Client: What surface of the target does this minibinder cover? The target is the N-acetyltransferase domain of a probable glutamine-hydrolyzing GMP synthase from Helicobacter hepaticus.

Its sequence is: LSFDIFSHHKFPQMLTALLDLWEDSVQASHIFLTKQHIAEIRLEVKAALQSSQNIITATDKKDFLGFIGVEKNKIEMLFVASSVFRKGIGKALLKEALERYLKDYPYILVDCNEQNTQGLAFYKSLGFEKVGMSEKDSAGRDFPIVHLKVSKAILKKALE

The 91-residue starting binder is: MKVLSKKQAKRALVVMTDTYFNDPELMAFLKEKAKEDPLFKRGLEALTKLYESESEDFDPEEDGEGLTPEDTTRFRDRFNELREEFKRLKQ

Predicted starting complex, target first:
């Protein structure tokens, strides 16, 4: 699988493309969400993408394959197209984010839906450990969130 | 040549726009190649219009130099061909 990693300049059509990628990804990985939930969350993700300064994309010759958004020491968003799950794109995006944005922090944080078992397995394989849980998501919906943390040293080694 | 659907053509332009505006050396290389290729020059101009558009609703045919899906398919193939040439020259 051949792909490129880019740091970005945001423009309106890119945001739409990343939202479509996000929707594809969550439809496959977050089967507990209804279409109505996805539509509501899409608006929240759009706002997050518009306000984010640190977005990295992965692309092939015809489409976006994934993206990661980080703020300070936290991974705010990490999504991979369902067609290329488990092909190393998530690790590549995180490796690039570590090198560009996260390297000066001793710990890296991420939140993951409890019901997203594939996402939890991905983060645990990289050394992330649960440090807390919220019973509701940020909008108060009944989707529990697992709070995960990893030291920079452990993450860097796992991404080698 | 398999012609992209209208939706696929727009997505290809968005991906190329992202690539083009994030790599200044590639941009310069492609602009130089476009001087001898009017169709390719139209394609690069469409990327610029897409990048500068304030609207999420960008139609390549109506808003971007009249690029049909067939035109966009040819443009994408040439864009990728030249990008591979550029990578080899940089080694």
């Amino acid at each position: 699988l051949s792909f490129d990693i880019f740091s970005h300049h945001k423009f309106p059509q890119m945001l739409t493309a990343l939202l479509d990628l996000w929707e594809d990804s969550v439809q496959a990985s977050h089967i507990f969400l209804t279409k109505q939930h996805i539509a509501e969350i899409r608006l929240e993700v759009k706002a997050a993408l518009q306000s984010s300064q640190n977005i990295i994309t992965a692309t092939d010759k015809k489409d976006f394959l994934g993206f990661i958004g980080v703020e300070k020491n936290k991974i705010e968003m990490l999504f991979v197209a369902s067609s290329v799950f488990r092909k190393g794109i998530g690790k590549a995006l995180l490796k690039e984010a570590l090198e560009r944005y996260l390297k000066d922090y001793p710990y890296i944080l991420v939140d993951c839906n409890e019901q997203n078992t594939q996402g939890l397995a991905f983060y645990k394989s990289l050394g992330f450990e649960k440090v807390g849980m919220s019973e509701k998501d940020s909008a108060g919906r009944d989707f529990p969130i697992v709070h995960l943390k990893v030291s920079k040293a452990i993450l860097k080694k796992a991404l080698e | 040549m398999k012609v992209l659907s209208k939706k696929q053509a727009k997505r290809a332009l968005v991906v190329m726009t992202d690539t083009y505006f994030n790599d200044p050396e590639l941009m310069a290389f492609l602009k130089e190649k476009a001087k001898e290729d009017p169709l390719f020059k139209r394609g690069l101009e469409a990327l610029t219009k897409l990048y500068e558009s304030e609207s999420e609703d960008f139609d390549p045919e109506e808003d971007g130099e009249g690029l049909t899906p067939e035109d966009t398919t040819r443009f994408r193939d040439r864009f990728n061909e030249l990008r591979e040439e550029f990578k080899r020259l940089k080694q």

Consultant: It covers a patch of strands, loops and helix where phenylalanines lie among charged side chains. The binder's first helix makes most of the contact, joined by its third and fourth helices and a loop. All structures and outcomes here come from computation rather than experiment. Each round edits the best design so far, called the parent.

Client: What happens in round one, with Ala12Met/Asn22Asp in the binder's first helix?

Consultant: The pair is predicted to be severely damaging, so the parent stays. In the parent, Ala12 grazes target Lys62, while Asn22 hydrogen-bonds to the target backbone at Ser7, His8 and His9. The variant cannot be placed reliably on the target. Aspartate lacks asparagine's hydrogen-bond donor, and methionine may crowd the target loop, but either edit could be responsible.

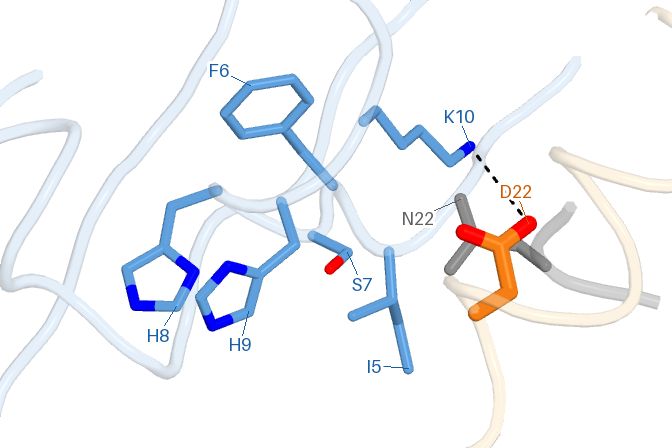
Asn22Asp, with the old side chain in gray, the new one in orange, and target residues Ile5 through Lys10 in blue. The close-ups each come from a single predicted structure, whose polar contacts are dashed; the text goes by what most predictions agree on, which may be fewer bonds.

Client: And Arg11Met/Val15Tyr, on the same helix?

Consultant: That is predicted to be damaging and is dropped. The parent's Arg11 forms salt bridges with target Asp20 and Asp63, and its Val15 nestles against target Thr59, Asp63 and Phe64. No dependable arrangement emerges for the variant. Lost positive charge and added bulk are both plausible causes.

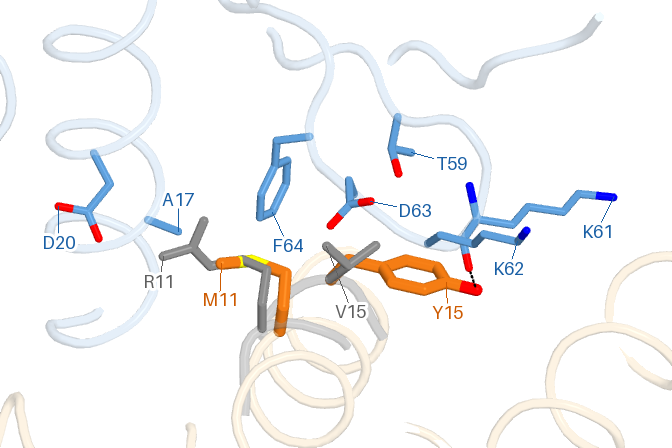
Arg11Met/Val15Tyr beside target Asp20, Thr59, Asp63 and Phe64.

Client: Round three is Asp18Leu, also in the first helix. How does it fare?

Consultant: It is predicted to be advantageous and becomes the parent. Aspartate hydrogen-bonds to target Thr57 but holds a charge against target Phe11 and Phe64. Leucine gives up that bond, keeps both rings and reaches target Phe6 and His8, suggesting that this aromatic patch prefers a nonpolar partner. Elsewhere, binder Lys7 gains a salt bridge to target Asp20, while binder Asn22 loses its bond to the target's His8 backbone.

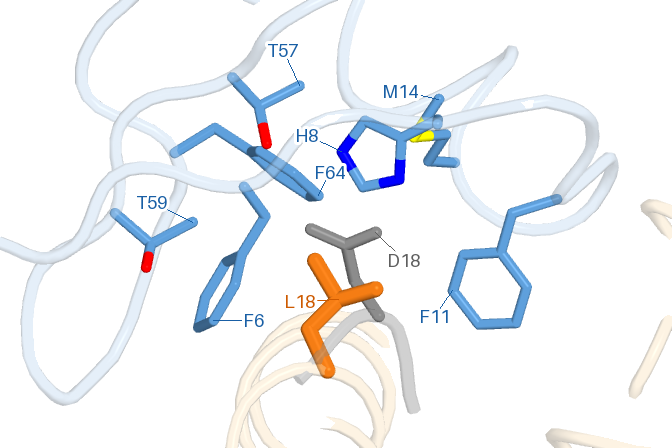
Asp18Leu among target Phe6, His8, Phe11, Thr57 and Phe64.

Client: What about Gln8Glu, earlier in that helix?

Consultant: The edit is predicted to be damaging and is not kept. Neither side chain touches the target consistently, so the contacts do not explain this result.

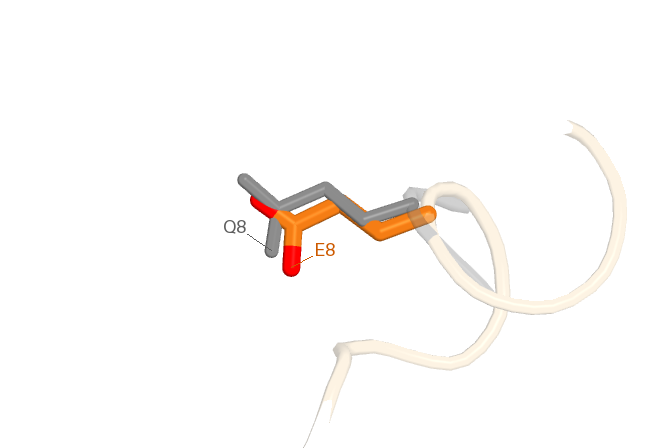
Gln8Glu, with no target residue near enough to draw.

Client: How does Arg11Ala/Arg83Lys do, spanning the first and fourth helices?

Consultant: It is predicted to be severely damaging, leaving the parent unchanged. Both arginines form salt bridges in the parent, Arg11 with target Asp20 and Asp63, and Arg83 with target Asp4. The variant has no trustworthy placement. Alanine removes a charge whereas lysine keeps one, making position 11 the likelier culprit, though this round cannot separate them.

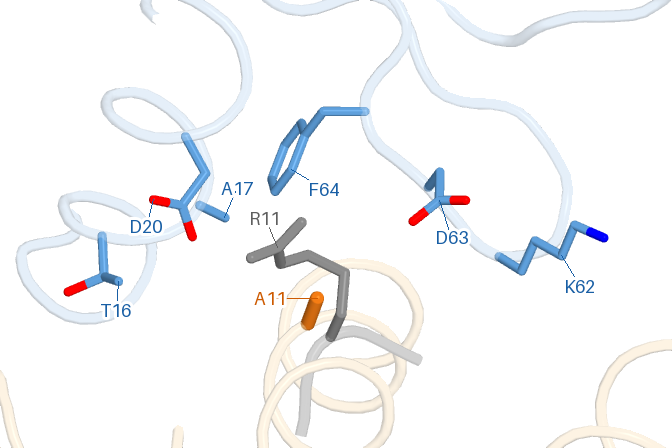
Arg11Ala near target Ala17, Asp20, Asp63 and Phe64.

Client: Round six brings Lys49Ala, in the third helix. What is the outcome?

Consultant: This one is predicted to be advantageous and is carried forward. Neither lysine nor alanine has a lasting contact with the target, so the interface offers no direct explanation.

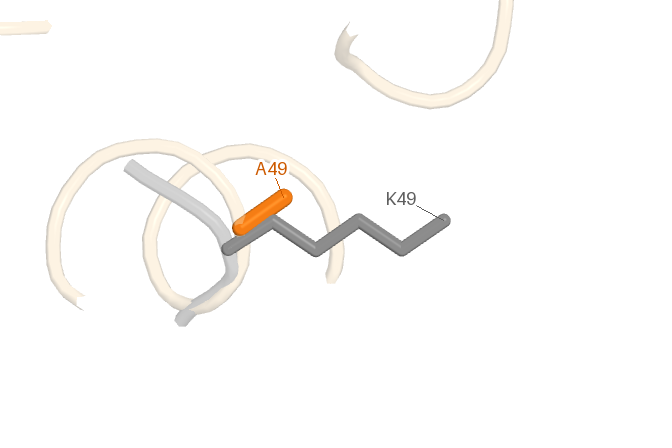
Lys49Ala, with no target residue within drawing distance.

Client: What about Thr19Val/Asn80Asp, in the first and fourth helices?

Consultant: Together they are predicted to be advantageous, and both enter the parent. Threonine only skims target Asp4 and Phe6, whereas the similarly sized, nonpolar valine rests against the Phe6 ring. Binder position 80 lies against target Lys61 before and after, where a negative charge may help. Neither edit can take the credit alone.

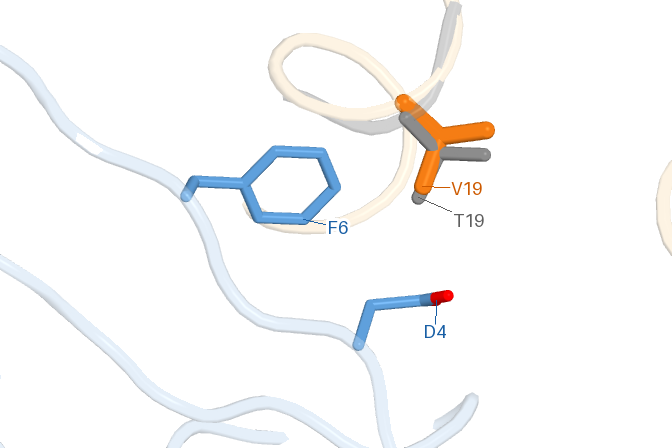
Thr19Val next to target Asp4 and Phe6.

Client: And Leu18Ile/Leu50Thr, in the first and third helices?

Consultant: The pair is predicted to be tolerated, with essentially no change, so the parent is retained. Isoleucine still meets target Phe6, Phe11 and Phe64, and also touches His8. Threonine loses leucine's packing against target Gln13, but the backbone hydrogen bond to that residue survives. Position 18 appears to accept either aliphatic shape.

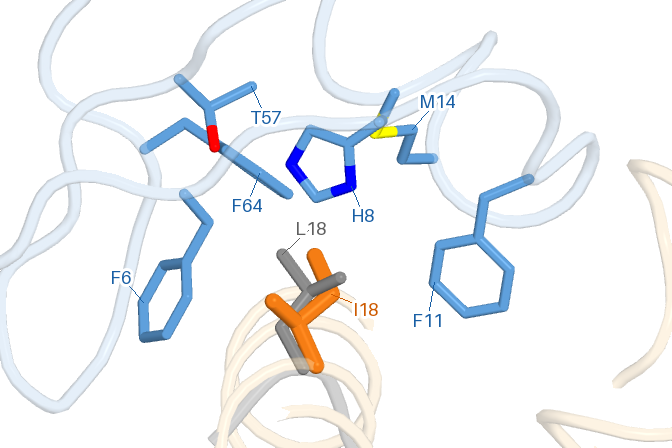
Leu18Ile with target Phe6, His8, Phe11 and Phe64.

Client: Round nine is Asn22Phe/Glu54Ser, in the first helix and the loop after the third. What follows?

Consultant: The combination is predicted to be severely damaging and is discarded. The parent's Asn22 lies against target Phe6, but phenylalanine meets target Lys10 instead. Binder position 54 stays in marginal contact. Despite some new contacts elsewhere, binder Leu18 loses target Phe6, and binder Arg11 loses target Ala17 and its salt bridge to Asp20. The large ring may shift the whole helix, although the serine's share is unknown.

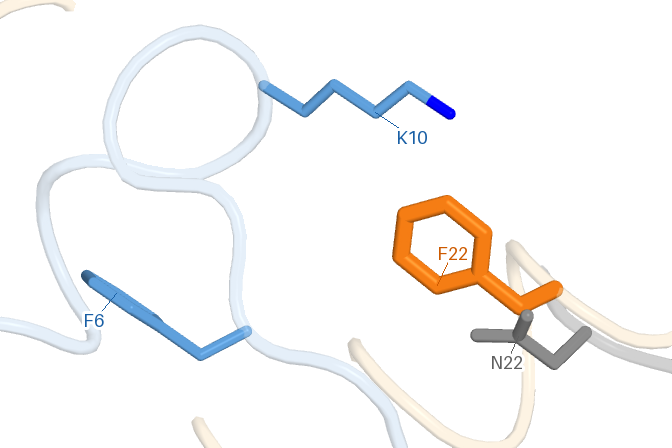
Asn22Phe alongside target Phe6 and Lys10.

Client: What does Val19Trp do in the first helix?

Consultant: It is predicted to be damaging, so valine stays. Tryptophan keeps the contact with target Phe6, reaches target Asp60 and Lys61, and hydrogen-bonds to target Thr59. Those additions do not explain the setback, but fitting so large a ring may carry a cost that outweighs them.

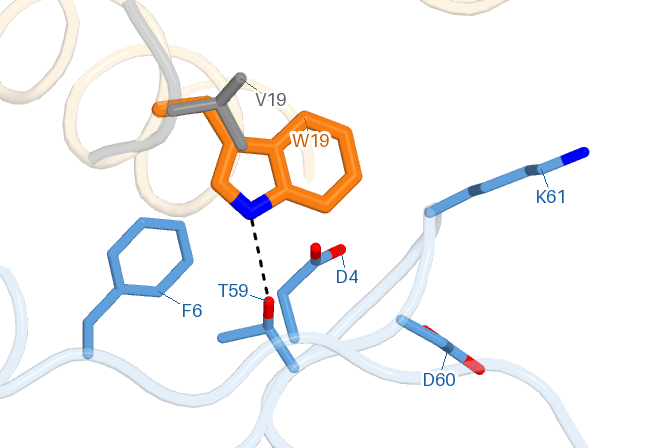
Val19Trp amid target Phe6, Thr59, Asp60 and Lys61.

Client: How about Glu54Gly/Arg76Met, in the loop and the fourth helix?

Consultant: These edits are predicted to be advantageous, and both are adopted. Glycine, like glutamate, only brushes target Pro12 and Gln13. Arg76 hardly reaches target Lys61 and Lys62, whereas methionine settles against Lys62. Binder Ala12 and Val15 now touch that lysine too, with Ala12 forming a backbone-to-backbone hydrogen bond. Removing a positive charge near the lysines may let the target loop sit closer, though glycine could also contribute.

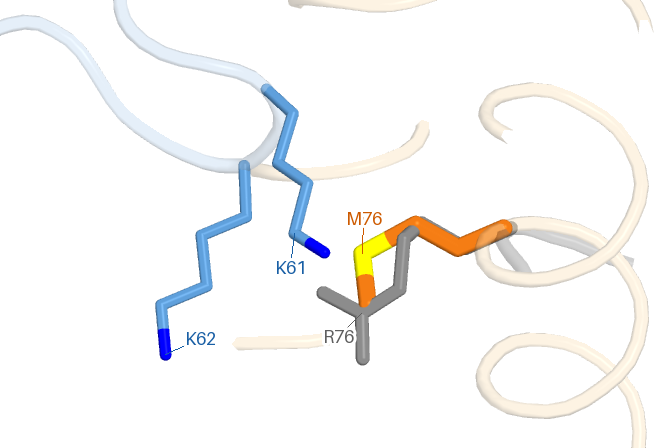
Arg76Met by target Lys61 and Lys62.

Client: Round twelve is Arg11Ala on its own. What is the result?

Consultant: Alone, it is predicted to be severely damaging, and arginine remains. Arginine lies against target Ala17 and bridges to target Asp20 and Asp63, while alanine holds no stable contact. The backbone bond between binder Ala12 and target Lys62 also disappears. This isolates Arg11 as important, probably for both its reach and its charge, and fits the earlier setbacks when it is replaced.

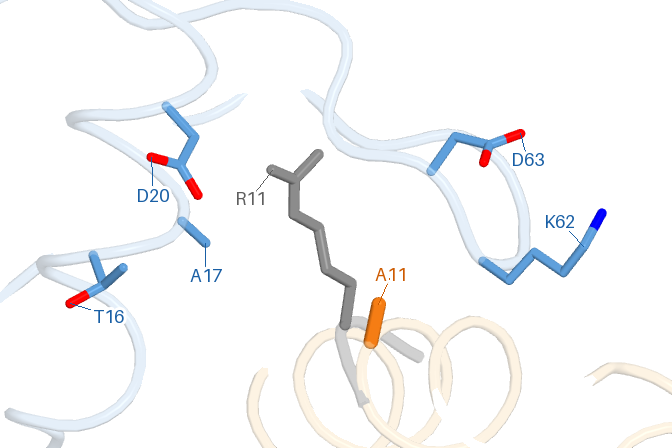
Arg11Ala with target Ala17, Asp20, Lys62 and Asp63.

Client: And Glu56Leu, in the loop after the third helix?

Consultant: Leucine there is predicted to be damaging and is set aside. Both side chains touch target Leu15, but only glutamate hydrogen-bonds to target Thr16. Losing that polar link is the likely cost.

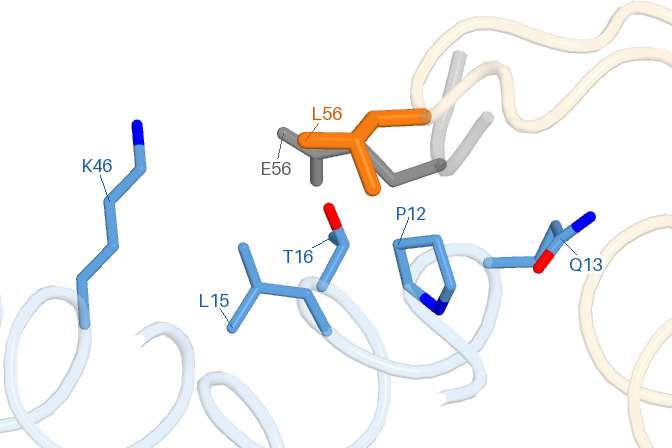
Glu56Leu near target Leu15, Thr16 and Lys46.

Client: What happens with Met76Asp, in the fourth helix?

Consultant: It is predicted to be severely damaging, so the parent keeps methionine. Aspartate trades packing against target Lys62 for a salt bridge to it. Meanwhile, binder Ala12 no longer rests against that lysine, and binder Asp80 loses the salt bridge it makes to target Lys61 in the parent. Since the designs with arginine or aspartate here both trail the one with methionine, nonpolar contact with the lysine may matter more than charge pairing.

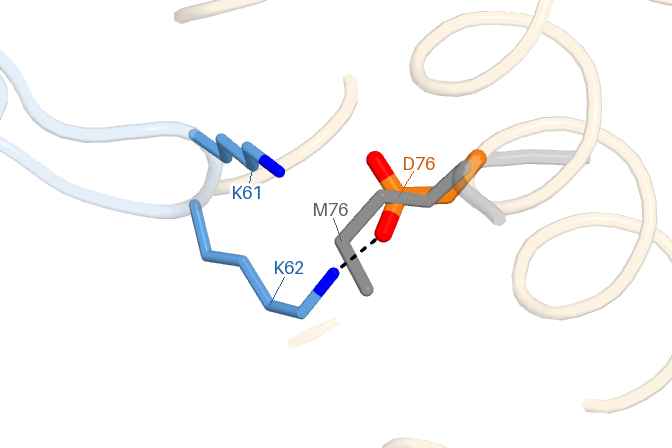
Met76Asp beside target Lys61 and Lys62.

Client: How does Val15Tyr/Val19Met fare in the first helix?

Consultant: That pair is predicted to be severely damaging, and neither edit is kept. Val15 fits against target Thr59, Lys62, Asp63 and Phe64. Tyrosine retains only Thr59 of these, turning toward target Phe6, Asp60 and Lys61 and hydrogen-bonding to Asp4. Met19 touches target Phe6 as valine does, but binder Asn22 loses that ring, and binder Ala12 loses its backbone bond to target Lys62. Tyrosine is probably too large, consistent with round two, though it never appears alone.

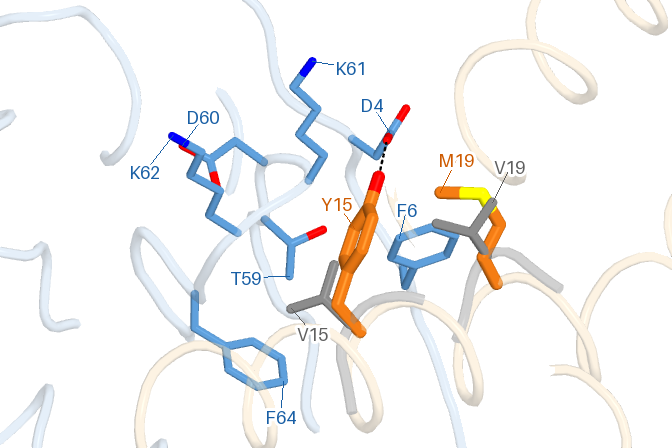
Val15Tyr/Val19Met among target Asp4, Phe6, Thr59, Lys62 and Phe64.

Client: Which design comes out best overall?

Consultant: The parent from round eleven, carrying Asp18Leu/Thr19Val/Lys49Ala/Glu54Gly/Arg76Met/Asn80Asp. It is predicted to be far better than the start, and its interface is modelled with confidence.

Its sequence is: MKVLSKKQAKRALVVMTLVYFNDPELMAFLKEKAKEDPLFKRGLEALTALYESGSEDFDPEEDGEGLTPEDTTRFMDRFDELREEFKRLKQ

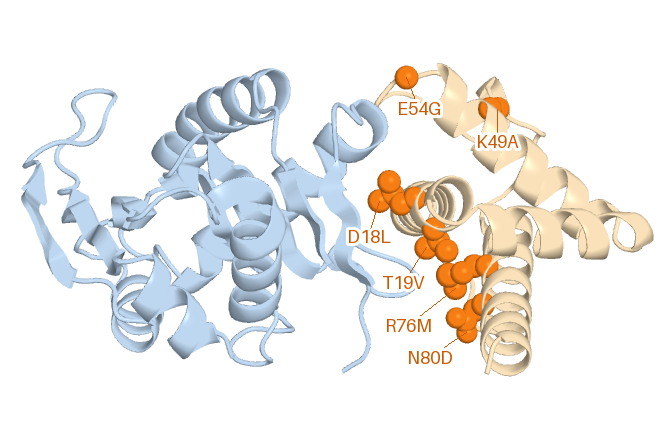
The whole final complex, with the target in pale blue, the binder in pale orange, and side chains that differ from the start as orange spheres.

Client: So what does this target want from a binder?

Consultant: The predictions favor a helix presenting modest aliphatic side chains, binder Val14, Val15, Leu18 and Val19, to the target's Phe6, Phe11 and Phe64, with isoleucine also acceptable at 18. Beside them, binder Arg11 supplies a long, positive side chain for target Asp20 and Asp63. At the target's lysine loop, they favor nonpolar binder Met76 against Lys62, a backbone bond from binder Ala12, and possibly acidic binder Asp80 beside Lys61. They also favor keeping binder Glu56 as a hydrogen-bond partner for target Thr16.

They argue against removing the binder's Arg11, placing aspartate at 18 or 76, or introducing glutamate at 8. Bulky aromatics look unfavorable at 19, and probably at 15 and 22, where the evidence comes from paired edits. An added hydrogen bond or salt bridge does not ensure better predicted binding, especially when existing contacts are disturbed.